# Side-chain requirements of a minibinder for BolA

The target was the bacterial DNA-binding transcriptional regulator BolA.

Target sequence: MMNIDNTAAPATRMERIRSRLETALSPVECVLEDDSARHRGHAGAASGGGHYNLRIISSQFEGLRLVMRHRLVYDSVHDMMHNEIHALAIVALAPSEVA

Starting minibinder sequence: MKKLVEKFLEEEVKKDDNLTEEQKKFLYEKAKGFMLGELEEEKGTPEDFPMFYNIFYSIYSKYLEDPNSENGKRFKKFLAEAEAYEERERRRKQ

Computed backbone of the complex, before any changes:
Amino acid sequence: MMNIDNTAAPATRMERIRSRLETALSPVECVLEDDSARHRGHAGAASGGGHYNLRIISSQFEGLRLVMRHRLVYDSVHDMMHNEIHALAIVALAPSEVA
Amino acid sequence: MKKLVEKFLEEEVKKDDNLTEEQKKFLYEKAKGFMLGELEEEKGTPEDFPMFYNIFYSIYSKYLEDPNSENGKRFKKFLAEAEAYEERERRRKQ
Repeated sequence: MMNIDNTAAPATRMERIRSRLETALSPVECVLEDDSARHRGHAGAASGGGHYNLRIISSQFEGLRLVMRHRLVYDSVHDMMHNEIHALAIVALAPSEVA
Repeated sequence: MKKLVEKFLEEEVKKDDNLTEEQKKFLYEKAKGFMLGELEEEKGTPEDFPMFYNIFYSIYSKYLEDPNSENGKRFKKFLAEAEAYEERERRRKQ
């Protein structure tokens, strides 16, 4: 097993979210947008959590109900949902649905 | 389970200051129907409340931005699911 040297700067929330989705779901497409500026007046008071839009295409979604697709995404970032992700708007598609 | 969902929604709906009072009332009622229906279908627990709420909230938010978008069209399906649950509950009280 190879150990990666992590002397670089800490990963951003965006980088961590993307990394977890890529590891867990091997998406064909993973487009993540920080939409916090649209909601800054409300999110900047106390919570500190961000607003994110996600478009993700993965073969793991084939044949799954939408709720199950959302569960797979949320499982990947579960520990971030408490304090770092206030809202995550998800478009979760299978490759067969993106003709 | 209903009382737990209602308490959760009262707290969560207040957090969104971008919605009008009318939109918050709609969100509360329809997210409740959606969540209770999905909790029953999936045999869910209160640990699932944030996920089920975020599903409904996020697609409702996108519908408000553009009802004719991909997510706007999908919202109608989730709304119908919530309303089907409400109808089943109304009939059970008769």

All structures and binding effects described here were computed rather than measured, and they may be mistaken.

## Helices 3 and 4 against the target's strands

In round 1, binding after S58W was predicted to be far worse than that of the parent sequence, the best design so far. In binder helix 3, S58 had only grazed the target's strand residues L88, A89 and I90. With tryptophan there, the binder could not be placed on the target with confidence, suggesting that the site had no room for a large ring. The mutation was dropped.

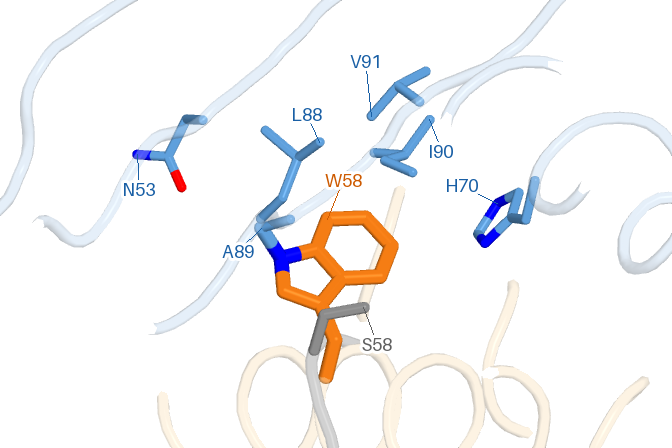
S58W near target residues L88, A89 and I90, with the old side chain in gray, the new one in orange and the target's residues in blue. In every panel, a dashed line is a polar contact in that particular model; the text counts only contacts that most of the models share.

According to the model, I59L/N71L in round 2 likely enhanced binding. In binder helix 3, I59 had lacked a stable contact, whereas L59 rested on the target's A89. In helix 4, N71 had only brushed the target's I90 and V91, whereas L71 lay against both and against N53 and A89. Better nonpolar coverage of the strands was a plausible cause, although the two mutations were not separated. The double mutant became the parent sequence.

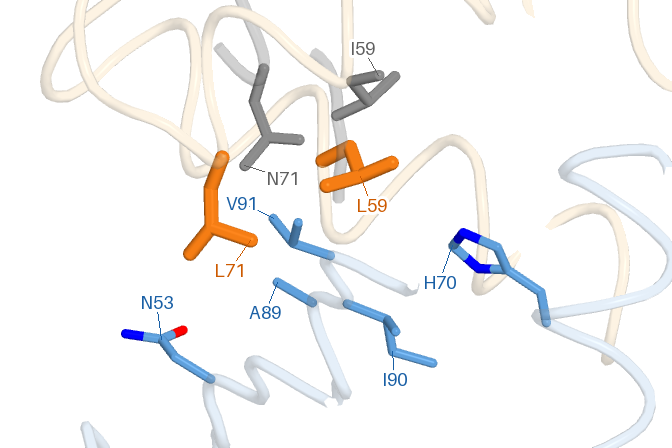
I59L and N71L with target residues N53, H70, A89, I90 and V91.

For N54Y/E70F in round 3, the predicted direction of binding was steeply downward. N54, in binder helix 3, had hydrogen-bonded to the target's Y74 and H86 backbone, while E70, in helix 4, had formed a salt bridge with the target's R55. The variant gave no reliable pose and was set aside. Either aromatic ring might have crowded its site or removed a useful polar interaction.

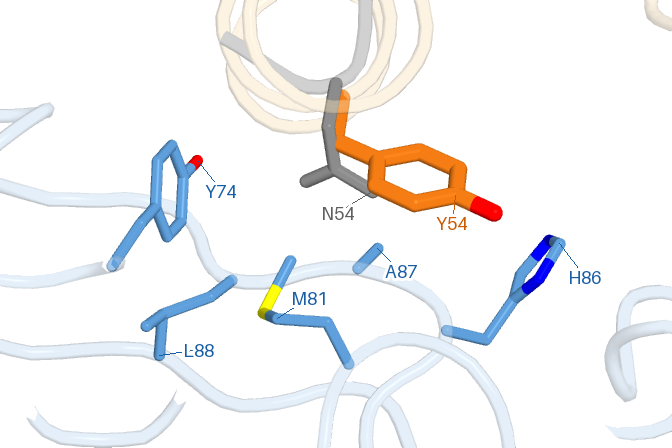
N54Y beside target residues Y74, M81 and H86.

## The charged contacts and helix 4

Binding after E42I/K62S in round 4 was expected to be on par with that of the parent sequence, which was retained. E42, in binder helix 2, had paired with the target's R65, and K62, in helix 3, had made a salt bridge to the target's D35 and a hydrogen bond to N53. Both replacements made only glancing contact. These polar interactions may have contributed little overall, as is common where water competes for them.

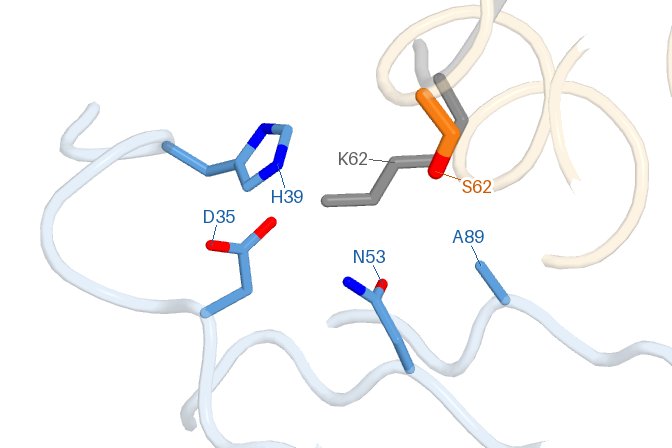
K62S with target residues D35, H39, N53 and A89.

The model indicated that E42T/L71K in round 5 likely diminished binding. T42 gave up the salt bridge to the target's R65, while K71 still reached the target's N53, A89 and V91 but no longer I90. Since loss of the same bridge had been tolerated in round 4, a charge on the largely nonpolar strand surface was the more probable cause, though it was not isolated here. Neither mutation was kept.

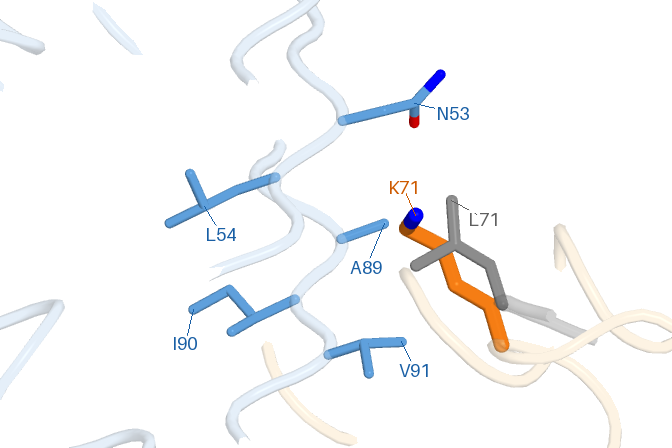
L71K against target residues N53, A89, I90 and V91.

With E70L in round 6, predicted binding moved downward. The leucine preserved this helix 4 position's contact with the target's V91 but could not form the salt bridge to R55. The binder's L59 also lost the target's A89, and L71 lost N53. The charge pair may therefore have helped to seat the binder on the strands, and E70 stayed.

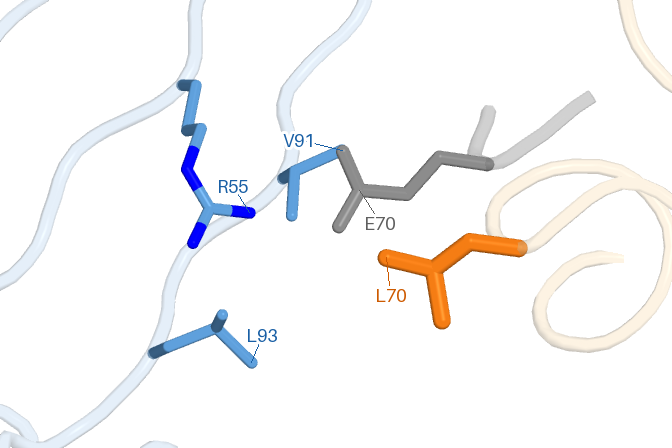
E70L near target residues R55, V91 and L93.

In round 7, binding after K77H/F78H was computed to be far worse than that of the parent sequence. In binder helix 4, K77 had leaned on the target's L66, and F78 had covered L66, V67 and H70. H77 made no lasting contact, and H78 retained only L66. The more polar histidines probably covered this target helix poorly, although their separate costs were unknown. Both were discarded.

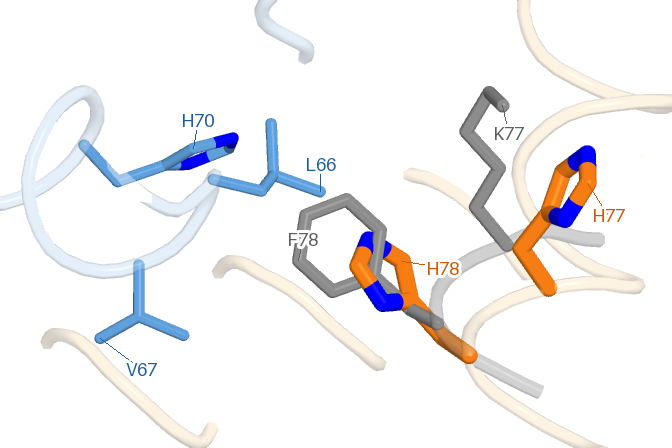
K77H and F78H facing target residues L66, V67 and H70.

By the model's account, L71D in round 8 likely weakened binding severely. Where leucine had spanned the target's N53, A89, I90 and V91, aspartate only skimmed V91, and the binder's L59 and E70 lost their packing on the same strand. This single mutation suggested that a short, charged side chain was ill suited to a patch where it would have to shed water. L71 was retained.

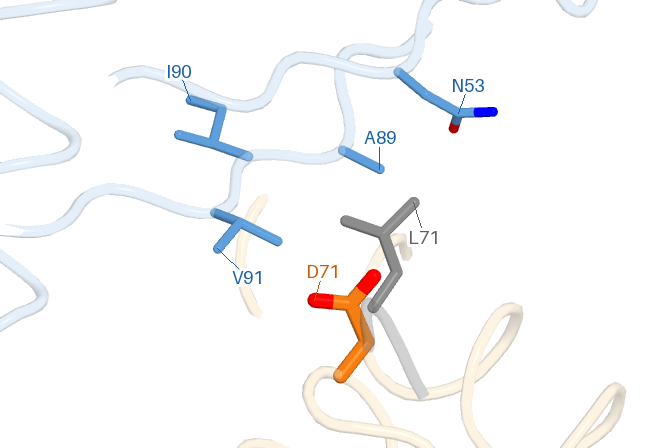
L71D with target residues N53, A89, I90 and V91.

## Helix 3 against the target's H39, H42 and R71

For S61L in round 9, the predicted direction of binding was upward. S61, in binder helix 3, had scarcely reached the target's H39, whereas L61 lay against both H39 and H42. The binder's S58 also gained contact with the target's A87. Histidine rings offer flat faces to aliphatic groups, and the longer side chain probably closed a gap that serine had left. S61L was carried into the parent sequence.

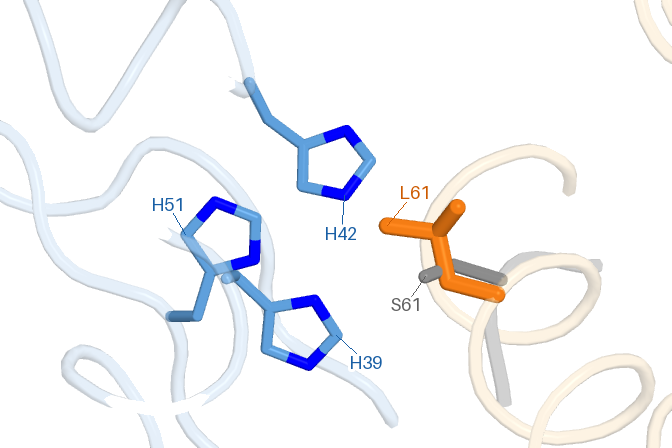
S61L beside target residues H39, H42 and H51.

Binding after D48E in round 10 was predicted to be worse than that of the parent sequence. Both acids, early in binder helix 3, formed a salt bridge with the target's R71. With glutamate, however, the binder's N54 lost a hydrogen bond to the target's L88 backbone, while F34 and L61 parted from the target's V67 and H42, respectively. Accommodating the extra methylene may have shifted the helix, and D48 was kept.

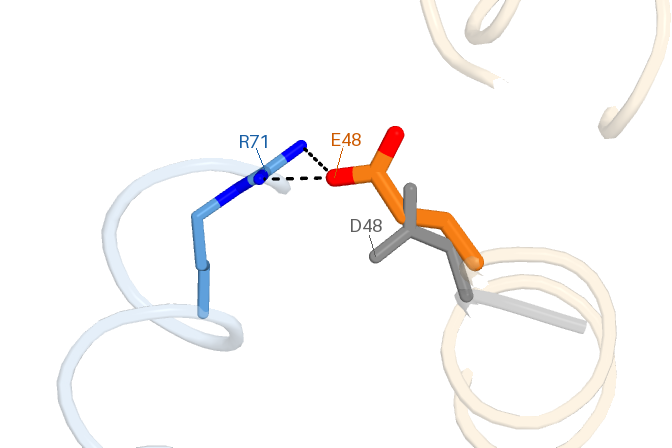
D48E opposite target residue R71.

The calculations suggested that L61Q/L71V in round 11 diminished binding greatly. Q61 lost the target's H42 and only brushed H39, while V71, in helix 4, kept marginal contact with the target's A89 and V91. Packing thus thinned at two sites at once, presumably through added polarity at one and shorter reach at the other. The loss could not be apportioned, and both leucines remained.

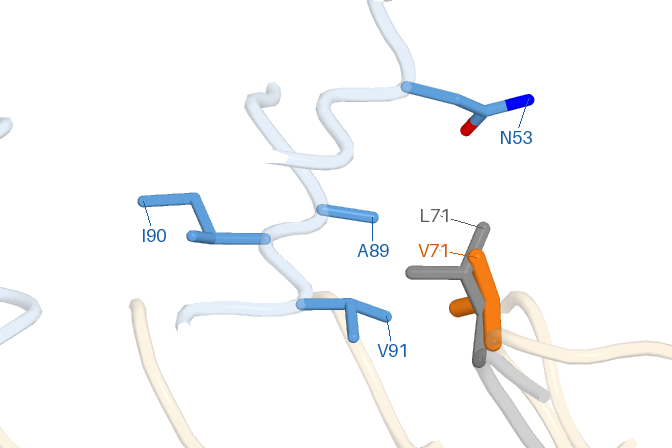
L71V near target residues N53, A89, I90 and V91.

## The surfaces around the target's V91 and R38

With R74V in round 12, predicted binding moved sharply upward. R74, in binder helix 4, had touched the target's L66 and V91, and V74 kept only V91. The binder's N54 gained a backbone hydrogen bond with the target's Y74 and lost one to L88. These contacts did not explain so large a gain, though a compact nonpolar residue may have avoided the cost of confining a flexible, charged one. R74V joined the parent sequence.

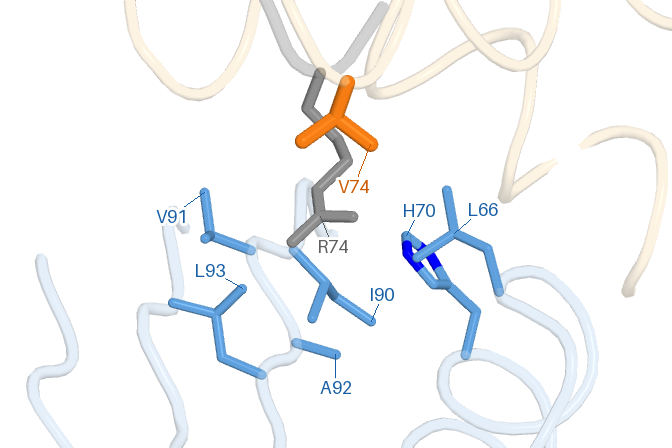
R74V among target residues L66, H70, I90 and V91.

In round 13, binding after E65R was modelled as comparable to that of the parent sequence. E65, late in binder helix 3, had hydrogen-bonded to the target's H39 while lying close to the like charge of D35. R65 removed both features and rested against the target's R38 and H39. Relief of one repulsion may have been offset by the lost bond and a new positive neighbour. The mutation was not adopted.

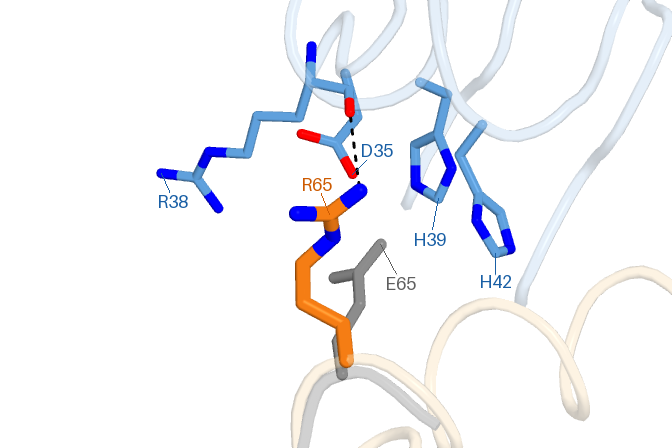
E65R with target residues D35, R38, H39 and H42.

According to the model, L71F in round 14 likely had no effect on binding. The ring kept leucine's contacts with the target's N53, A89, I90 and V91 and added L54. Elsewhere, the binder's N18 lost its packing against the target's H42, and K62 its hydrogen bond to N53. The patch appeared to accept either sizeable hydrophobic residue without rewarding extra bulk, and leucine stayed.

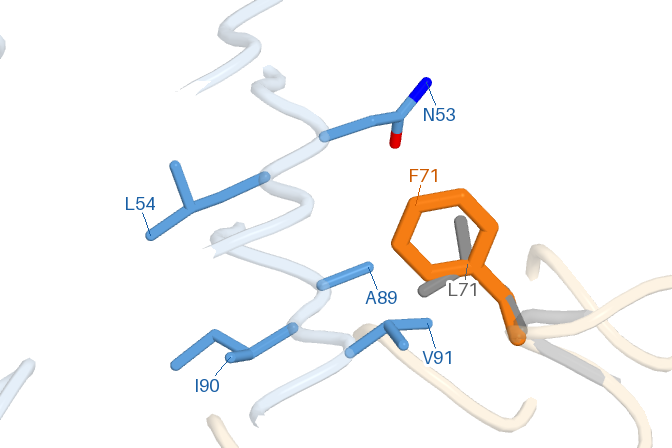
L71F against target residues N53, L54, A89, I90 and V91.

## The middle of helix 3

For L59Q/E70I in round 15, predicted binding moved in neither direction. Q59 held the contact with the target's A89, added H70 and hydrogen-bonded to the I90 backbone. I70, in helix 4, kept the target's V91 but gave up the salt bridge to R55. Given the cost of E70L in round 6, a gain at position 59 might have masked a loss at 70, but L59Q was never examined alone. The parent sequence was unchanged.

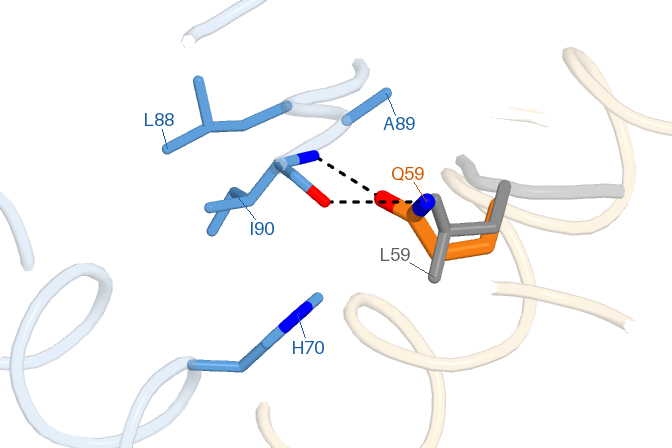
L59Q beside target residues H70, L88, A89 and I90.

Binding after N54L/L59D in round 16 was expected to be worse than that of the parent sequence. L54 still lay against the target's Y74 but lacked the backbone hydrogen bond seen with N54. D59 exchanged leucine's packing on the target's A89 for faint contacts with H70, A89 and I90. Either the missing bond or a carboxylate beside the nonpolar strand could have been responsible, and neither mutation was carried forward.

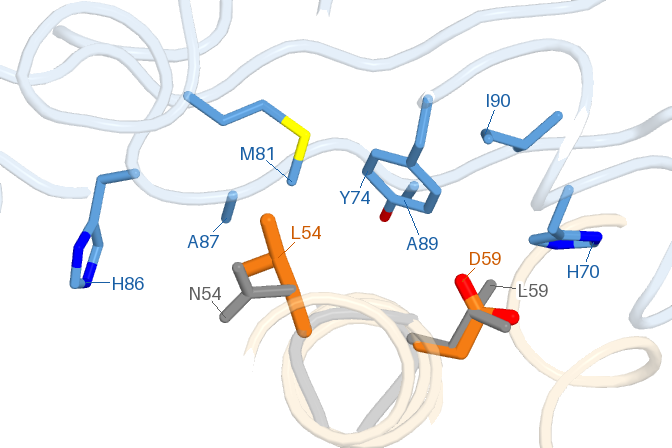
N54L and L59D with target residues H70, Y74, H86, A89 and I90.

The model indicated that D16L/S58V in round 17 likely reduced binding by a wide margin. D16, in a binder loop, had hydrogen-bonded to the target's H42. S58 had come to fit against the target's A87, L88 and A89, with a hydrogen bond to the L88 backbone. Neither new side chain could form such bonds, and no dependable pose emerged. Crowding at position 58 would agree with round 1, but D16L could also have contributed. The variant was dropped.

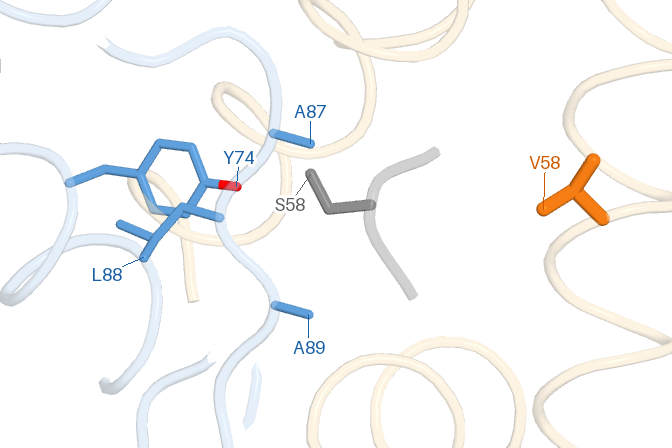
S58V, laid onto the pose of the parent sequence, with target residues Y74, A87, L88 and A89.

With K62Q in round 18, predicted binding stayed level. Glutamine replaced the salt bridge to the target's D35 with a hydrogen bond, preserved the interactions with N53 and lost the bond to H39. Together with round 4, this suggested that binder position 62 did not require a positive charge. The parent sequence kept K62.

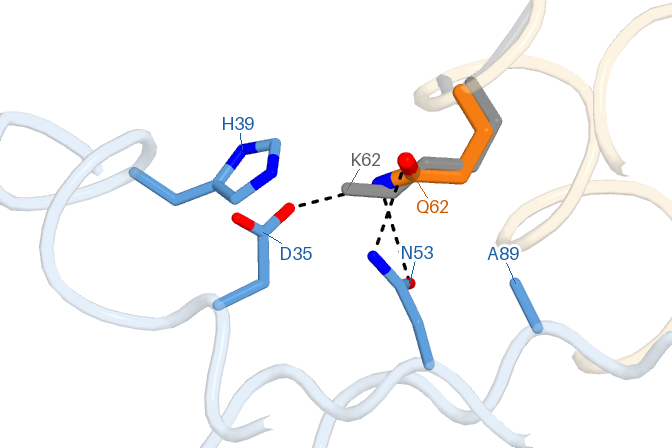
K62Q near target residues D35, H39, N53 and A89.

## The interface as a whole

The highest-ranked design was that of round 12, which carried I59L/S61L/N71L/R74V and was predicted, with a confidently modelled interface, to bind far better than the starting minibinder.

Final sequence: MKKLVEKFLEEEVKKDDNLTEEQKKFLYEKAKGFMLGELEEEKGTPEDFPMFYNIFYSLYLKYLEDPNSELGKVFKKFLAEAEAYEERERRRKQ

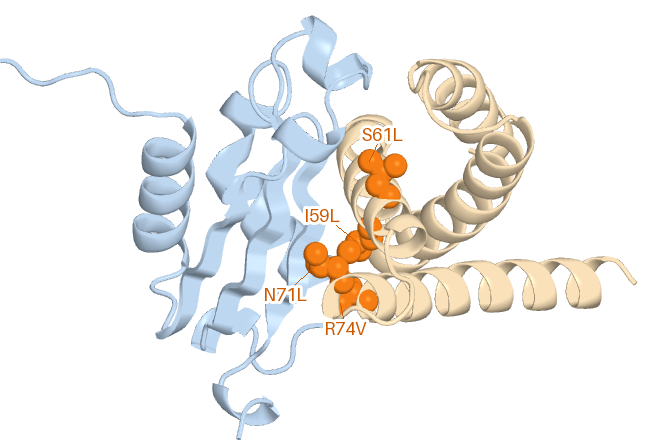
The final complex, with the target in pale blue, the binder in pale orange and the side chains of I59L/S61L/N71L/R74V as orange spheres.

The predictions favored a binder whose helices 3 and 4 covered the target's A89 to V91 strand with nonpolar side chains. Leucine or phenylalanine suited binder position 71, and valine was much preferred to arginine at 74. Leucine served at 59, with glutamine a possible alternative. Leucine was also favored at 61, although its contacts with the target's histidines were not evident in the final complex. The binder's K77 and F78 together covered the target helix around L66.

Around this packing, the predictions favored retaining a small serine at binder position 58, asparagine at 54 beside the target's Y74, aspartate at 48 opposite the target's R71 and glutamate at 70 opposite its R55. The evidence for N54 came only from paired mutations, and binder positions 42, 62 and 65 appeared more permissive. The computed rankings argued against bulk at 58, a longer acid at 48, short or charged residues at 71, and paired histidines at 77 and 78.